# Reading a Minibinder Interface One Replacement at a Time

The target is a cytoplasmic protein from Gammaproteobacteria.

Target sequence: MENVEKAHGHSANHRREIEKSEICGCFYCLSIFTPKEIVDWCDVYADEVGGLKYGHTAICPKCSIDSVLGSDSGYQITRDFLSQMNSRWF

Starting design, the first baseline: GPPKYGLSAYIAKIIKVLSADDAKKILDLLEKYDDAYDFADAVLELLKERHPEHADVLREALDAMKMWMEYKGPESVVQRFEKALRHVAAQQ

Every structure and every verdict on binding below is computed; nothing has been tested in a lab.

## 1. H87Q

What happens when His87, on the binder's helix 5, becomes glutamine?

Prediction: a loss, so the baseline stands. In the baseline, His87 packs against the target's Cys63 and Ser64. The model gives no reliable pose for Gln87, so its contacts can't be compared. Glutamine is polar but lacks histidine's aromatic ring, which may be what is missed.

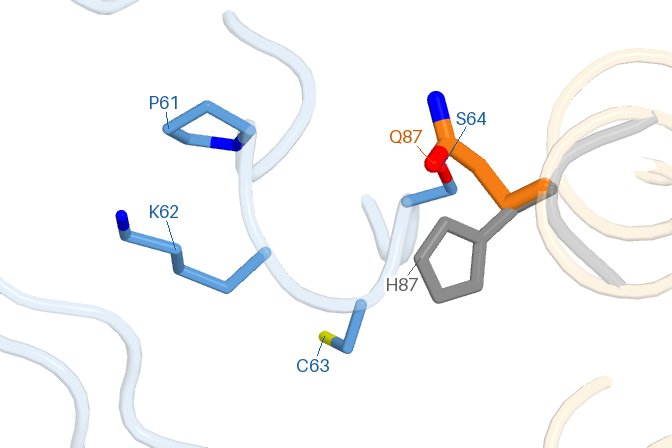
H87Q laid onto the earlier design's pose, with the old side chain gray, the new one orange and target residues Pro61, Lys62, Cys63 and Ser64 blue. The close-ups each come from a single predicted structure, whose polar contacts are dashed; the text goes by what most predictions agree on, which may be fewer bonds.

## 2. S8M

Ser8 sits on helix 1. How does methionine do in its place?

Prediction: binding is weaker, and the baseline is kept. Ser8 hydrogen-bonds to the target's Asp66 and packs on its Phe90. Met8 has no trustworthy modelled pose. Its side chain can't form serine's hydrogen bond, a plausible reason for the loss.

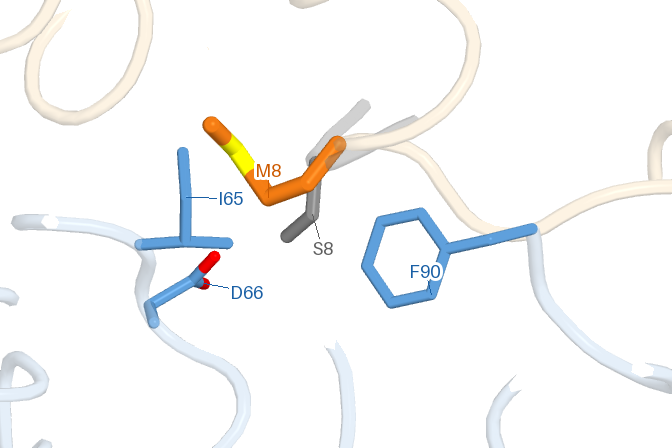
S8M beside target residues Ile65, Asp66 and Phe90.

## 3. S8N/A9K/I15L

Three helix 1 residues change together: Ser8 to asparagine, Ala9 to lysine and Ile15 to leucine. Is the set an improvement?

Prediction: the set is disfavored by the calculation, and none of it is carried forward. Before the change, Ser8 bonds to target Asp66, Ala9 packs on Phe90, and Ile15 only grazes Ile65. The new pose is too uncertain to read. Lysine's charge may suit the spot beside Phe90 poorly, but the three effects can't be separated.

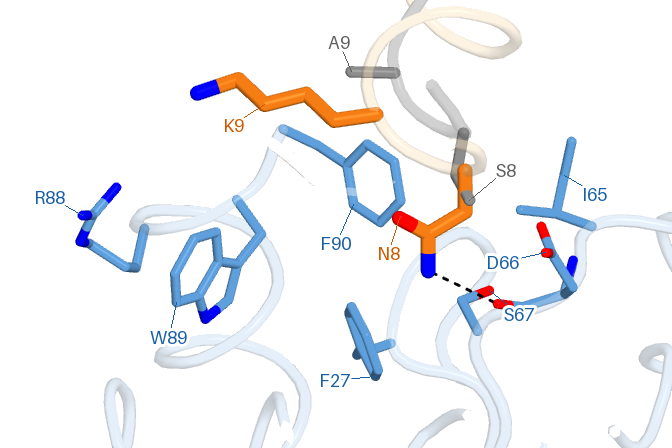
S8N and A9K near target residues Phe27, Ile65, Asp66, Ser67, Arg88, Trp89 and Phe90.

## 4. A84L

Would a larger hydrophobic side chain help at Ala84, on helix 5?

Prediction: a loss; alanine stays. Ala84 makes only slight contact with the target's Ser64 and Ile65, and the model can't place Leu84 with confidence. One inference is that leucine is too bulky for the space here.

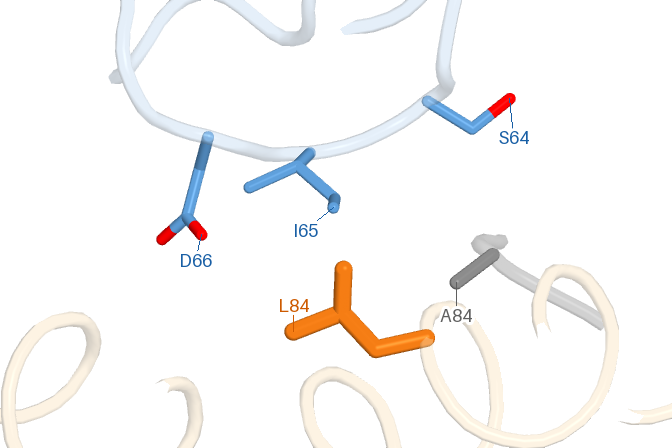
A84L with target residues Ser64, Ile65 and Asp66.

## 5. H87L

His87 again, this time replaced by leucine. Does a purely hydrophobic side chain serve better?

Prediction: binding is weaker, and the baseline keeps His87. The histidine's packing on target Cys63 and Ser64 has no dependable counterpart in the variant's pose. Leucine, like glutamine, has no aromatic ring, so both results fit a preference for one.

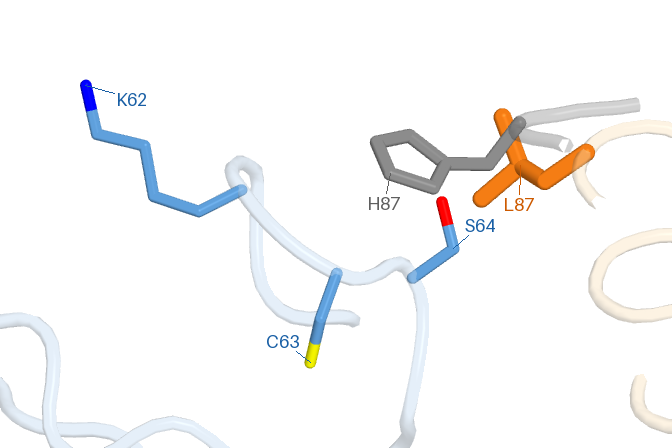
H87L beside target residues Lys62, Cys63 and Ser64.

## 6. S8E/E31K/V43T/A55E

Ser8 becomes glutamate, while Glu31 on helix 2 becomes lysine, Val43 on helix 3 threonine and Ala55 on helix 4 glutamate. Where does that leave the design?

Prediction: a gain, and all four replacements enter the baseline. Only position 8 touches the target. Ser8's hydrogen bond to Asp66 gives way to one between Glu8 and the target's His8, with packing on His8, Asp66 and Phe90. Glutamate's negative charge may suit His8, though it also lies near the like-charged Asp66. The gain belongs to the set, not to any one member.

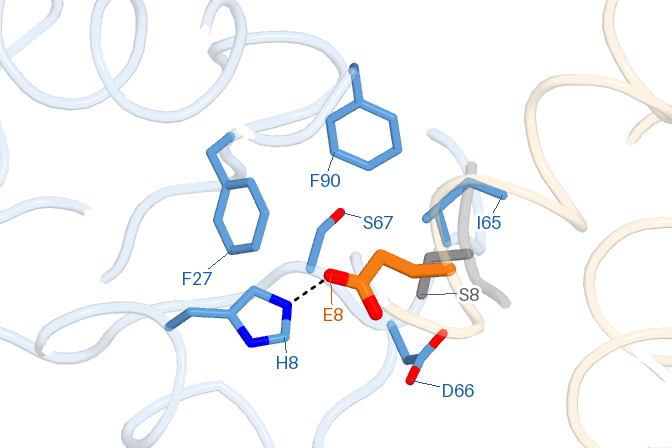
S8E near target residues His8, Phe27, Ile65, Asp66, Ser67 and Phe90.

## 7. S19N

Ser19 lies in a binder loop. Does asparagine change anything?

Prediction: it is disfavored by the calculation, and Ser19 remains. Neither residue has a steady contact with the target, so the interface doesn't explain the loss.

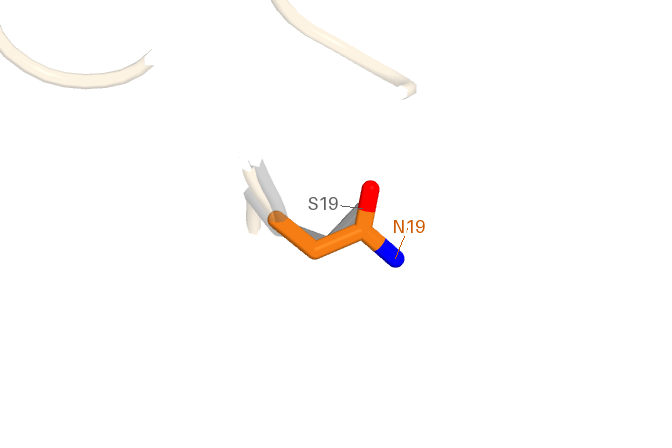
S19N, with no target residue close enough to be drawn.

## 8. E8S/A9I/A12Y/K83E

Three replacements fall on helix 1: Glu8 back to serine, Ala9 to isoleucine and Ala12 to tyrosine. On helix 5, Lys83 becomes glutamate. What is the combined effect?

Prediction: a large loss, and the baseline is unchanged. It gives up Glu8's bond to target His8, the packing of Ala9 and Ala12 on Phe90, and Lys83's salt bridge with Asp40. No confident pose replaces them. Glutamate at 83 would put like charge near Asp40, a likely problem, but the set doesn't show which change costs most.

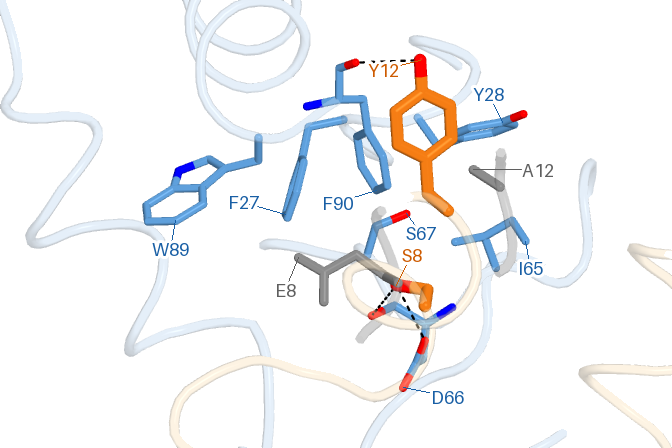
E8S and A12Y near target residues Phe27, Tyr28, Ile65, Asp66, Ser67, Trp89 and Phe90.

## 9. A12Y

Now Ala12 alone becomes tyrosine. Can this helix 1 position take a large aromatic residue?

Prediction: binding is much weaker, and alanine stays. Ala12 packs against the target's Tyr28 and Phe90, while the model finds no settled position for Tyr12. Tyrosine is probably too large for a spot that alanine fills. On its own, then, this replacement is enough for a large predicted loss.

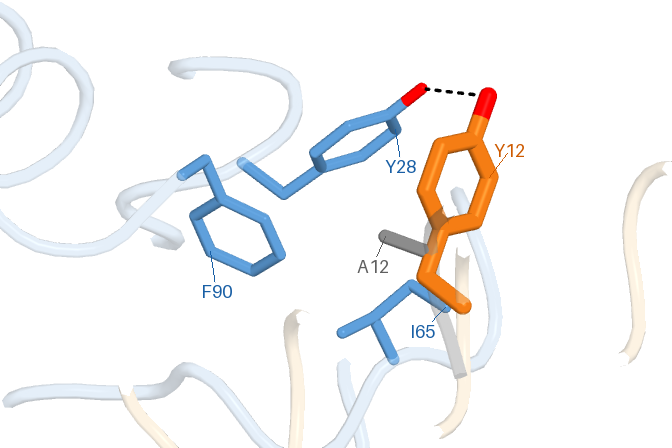
A12Y with target residues Tyr28, Ile65 and Phe90.

## 10. G6F/A9I/K83D

Gly6, in a loop, becomes phenylalanine; Ala9 becomes isoleucine; Lys83 becomes aspartate. How does the trio fare?

Prediction: it is strongly disfavored by the calculation, so nothing carries over. Gly6 lightly touches the target's His8 and Trp89, Ala9 packs on Phe90, and Lys83 pairs with Asp40 while packing on Ile59. The variant's own pose is unreliable. Aspartate reverses the charge facing Asp40, which may contribute, though the loss is shared among three changes.

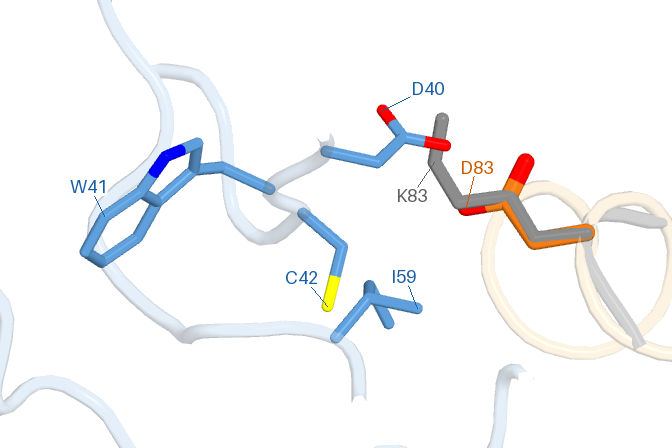
K83D laid onto the earlier design's pose, near target residues Asp40, Trp41, Cys42 and Ile59.

## 11. A84F

Back at Ala84, what does phenylalanine do?

Prediction: a large loss, and Ala84 is retained. The alanine's light touch on target Ser64 and Ile65 is replaced by no pose worth trusting. As with leucine, excess size is the simplest inference.

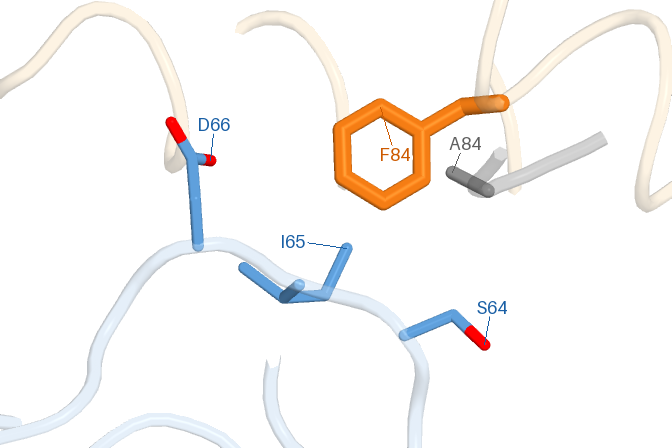
A84F beside target residues Ser64, Ile65 and Asp66.

## 12. A84G

And if Ala84 shrinks to glycine instead?

Prediction: a gain, and Gly84 joins the baseline. The slight contact with target Ser64 remains, while the one with Ile65 goes. The contacts alone wouldn't predict an improvement, but it fits the idea that bulk is unwelcome here.

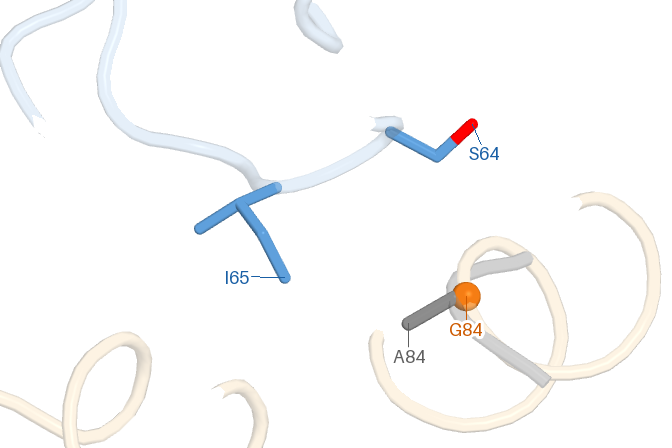
A84G with target residues Ser64 and Ile65.

## 13. E49K

Glu49, on helix 3, becomes lysine. Does this charge reversal matter?

Prediction: binding is weaker, and Glu49 stays. The residue has no steady contact with the target before or after, so the interface offers no reason.

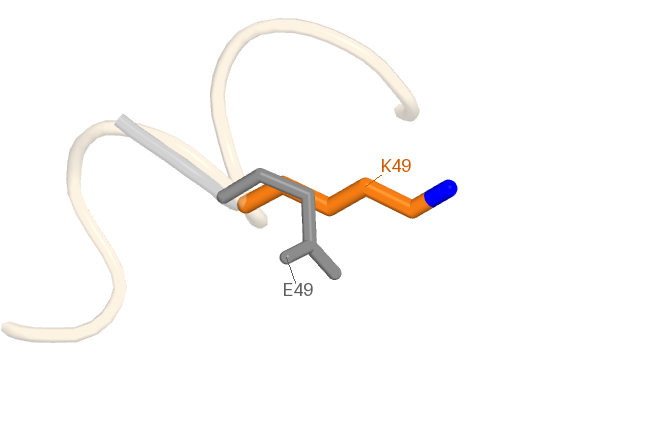
E49K, with no target residue close enough to be drawn.

## 14. L7P/R59E/G84A

Leu7 on helix 1 becomes proline, Arg59 on helix 4 becomes glutamate, and Gly84 returns to alanine. Better or worse together?

Prediction: the trio is favored by the calculation and becomes part of the baseline. Positions 7 and 59 make no steady target contact. Ala84 regains its light touch on Ile65, Glu8 now packs on Ile65 too, and Gln79 loses its packing on Cys42. These mixed shifts don't clearly explain the gain, and it can't be assigned to one replacement.

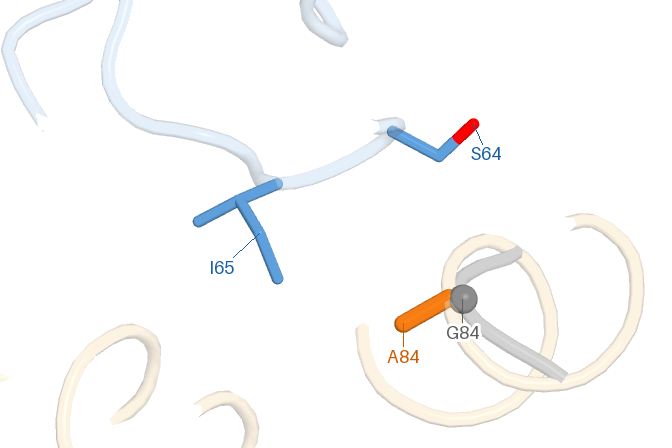
G84A beside target residues Ser64 and Ile65.

## 15. Y5L/E8D/A9Y

Tyr5, in a loop, becomes leucine; Glu8 becomes aspartate; Ala9 becomes tyrosine. Does the interface tolerate all three?

Prediction: a loss, and the baseline stands. Leu5 still packs on the target's Trp89, and Tyr9 still packs on Phe90. Asp8 keeps the hydrogen bond to His8 and the packing on Phe90, but not the packing on His8, Ile65 and Asp66. Aspartate's shorter side chain may account for that, though the loss belongs to the whole set.

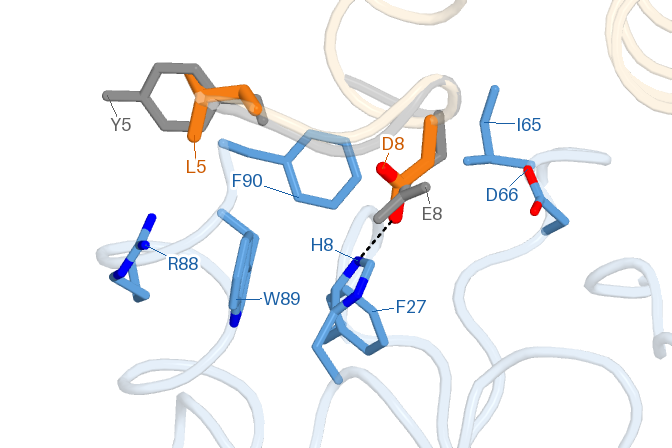
E8D and Y5L near target residues His8, Phe27, Ile65, Asp66, Arg88, Trp89 and Phe90.

## 16. R80Y

What if Arg80, on helix 5, becomes tyrosine?

Prediction: binding is much weaker, and the arginine is kept. Arg80 packs on the target's Cys42 and Asp66 and forms salt bridges with Asp43 and Asp66. Tyr80 has no confident pose. Without a positive charge, it can't replace those salt bridges, a likely reason for the loss.

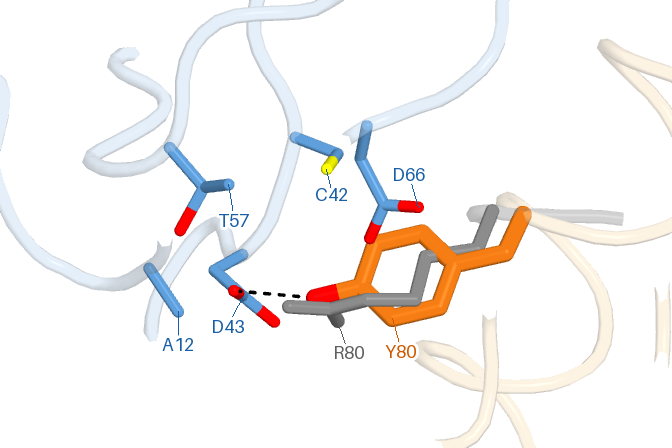
R80Y with target residues Ala12, Cys42, Asp43, Thr57 and Asp66.

## 17. I26V

Ile26, on helix 2, becomes valine, a slightly smaller hydrophobic residue. Any effect?

Prediction: a gain, and Val26 enters the baseline. Neither side chain has a steady target contact, so the cause isn't visible at the interface.

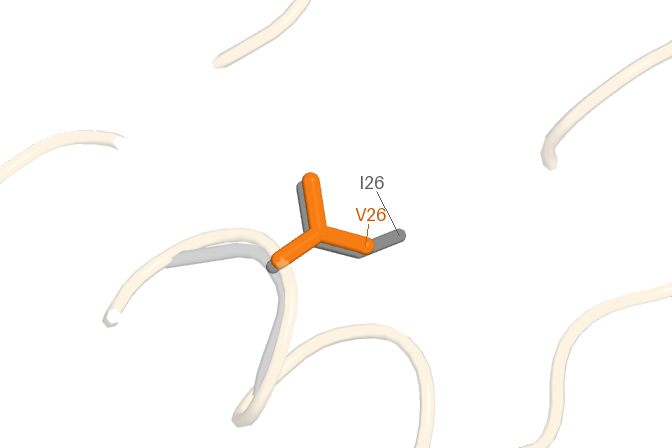
I26V, with no target residue close enough to be drawn.

## 18. R80K

Arg80 once more, now replaced by lysine. Is a positive charge all that this position needs?

Prediction: the replacement is strongly disfavored, and Arg80 stays. Yet Lys80 is modelled with the same partners: packing on target Cys42 and Asp66, and salt bridges with Asp43 and Asp66. The contacts therefore don't explain the loss; positive charge alone seems not to be enough.

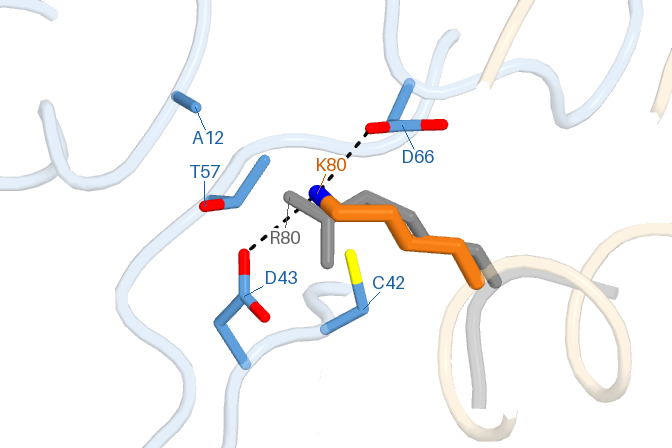
R80K near target residues Ala12, Cys42, Asp43, Thr57 and Asp66.

## The final design

The best design is the baseline after I26V. It carries L7P, S8E, I26V, E31K, V43T, A55E and R59E, with alanine at position 84 as at the start. Its predicted binding is far stronger than the starting design's, and its modelled interface is confident.

Final design: GPPKYGPEAYIAKIIKVLSADDAKKVLDLLKKYDDAYDFADATLELLKERHPEHEDVLEEALDAMKMWMEYKGPESVVQRFEKALRHVAAQQ

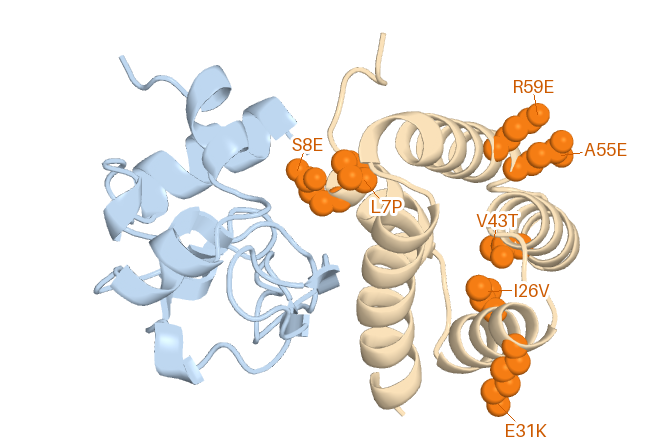
The whole final complex, with the target pale blue, the binder pale orange and the side chains that differ from the start as orange spheres.

## What this target wants from a binder

The predictions favor two binder surfaces, on helix 5 and at the start of helix 1. On helix 5, position 80 calls for arginine beside target Asp43 and Asp66; both tyrosine and lysine bring large predicted losses. Lys83 suits Asp40, and acidic replacements are best avoided, though they were tried only within losing sets. His87 is preferred to glutamine or leucine against Cys63 and Ser64. Position 84 favors alanine or glycine over leucine or phenylalanine. Ser76 and Gln79 hydrogen-bond to Asp43 but were never varied.

On helix 1, Ala12 should stay small against Tyr28 and Phe90. Ala9 is also best left alone, although its replacements were always tested in company. Glutamate at position 8 can reach target His8, but its benefit was never isolated. Tyr5 packs on Trp89, and its own importance is equally unresolved.

Away from the interface, replacements still shift the prediction without a visible cause, so they deserve testing one at a time.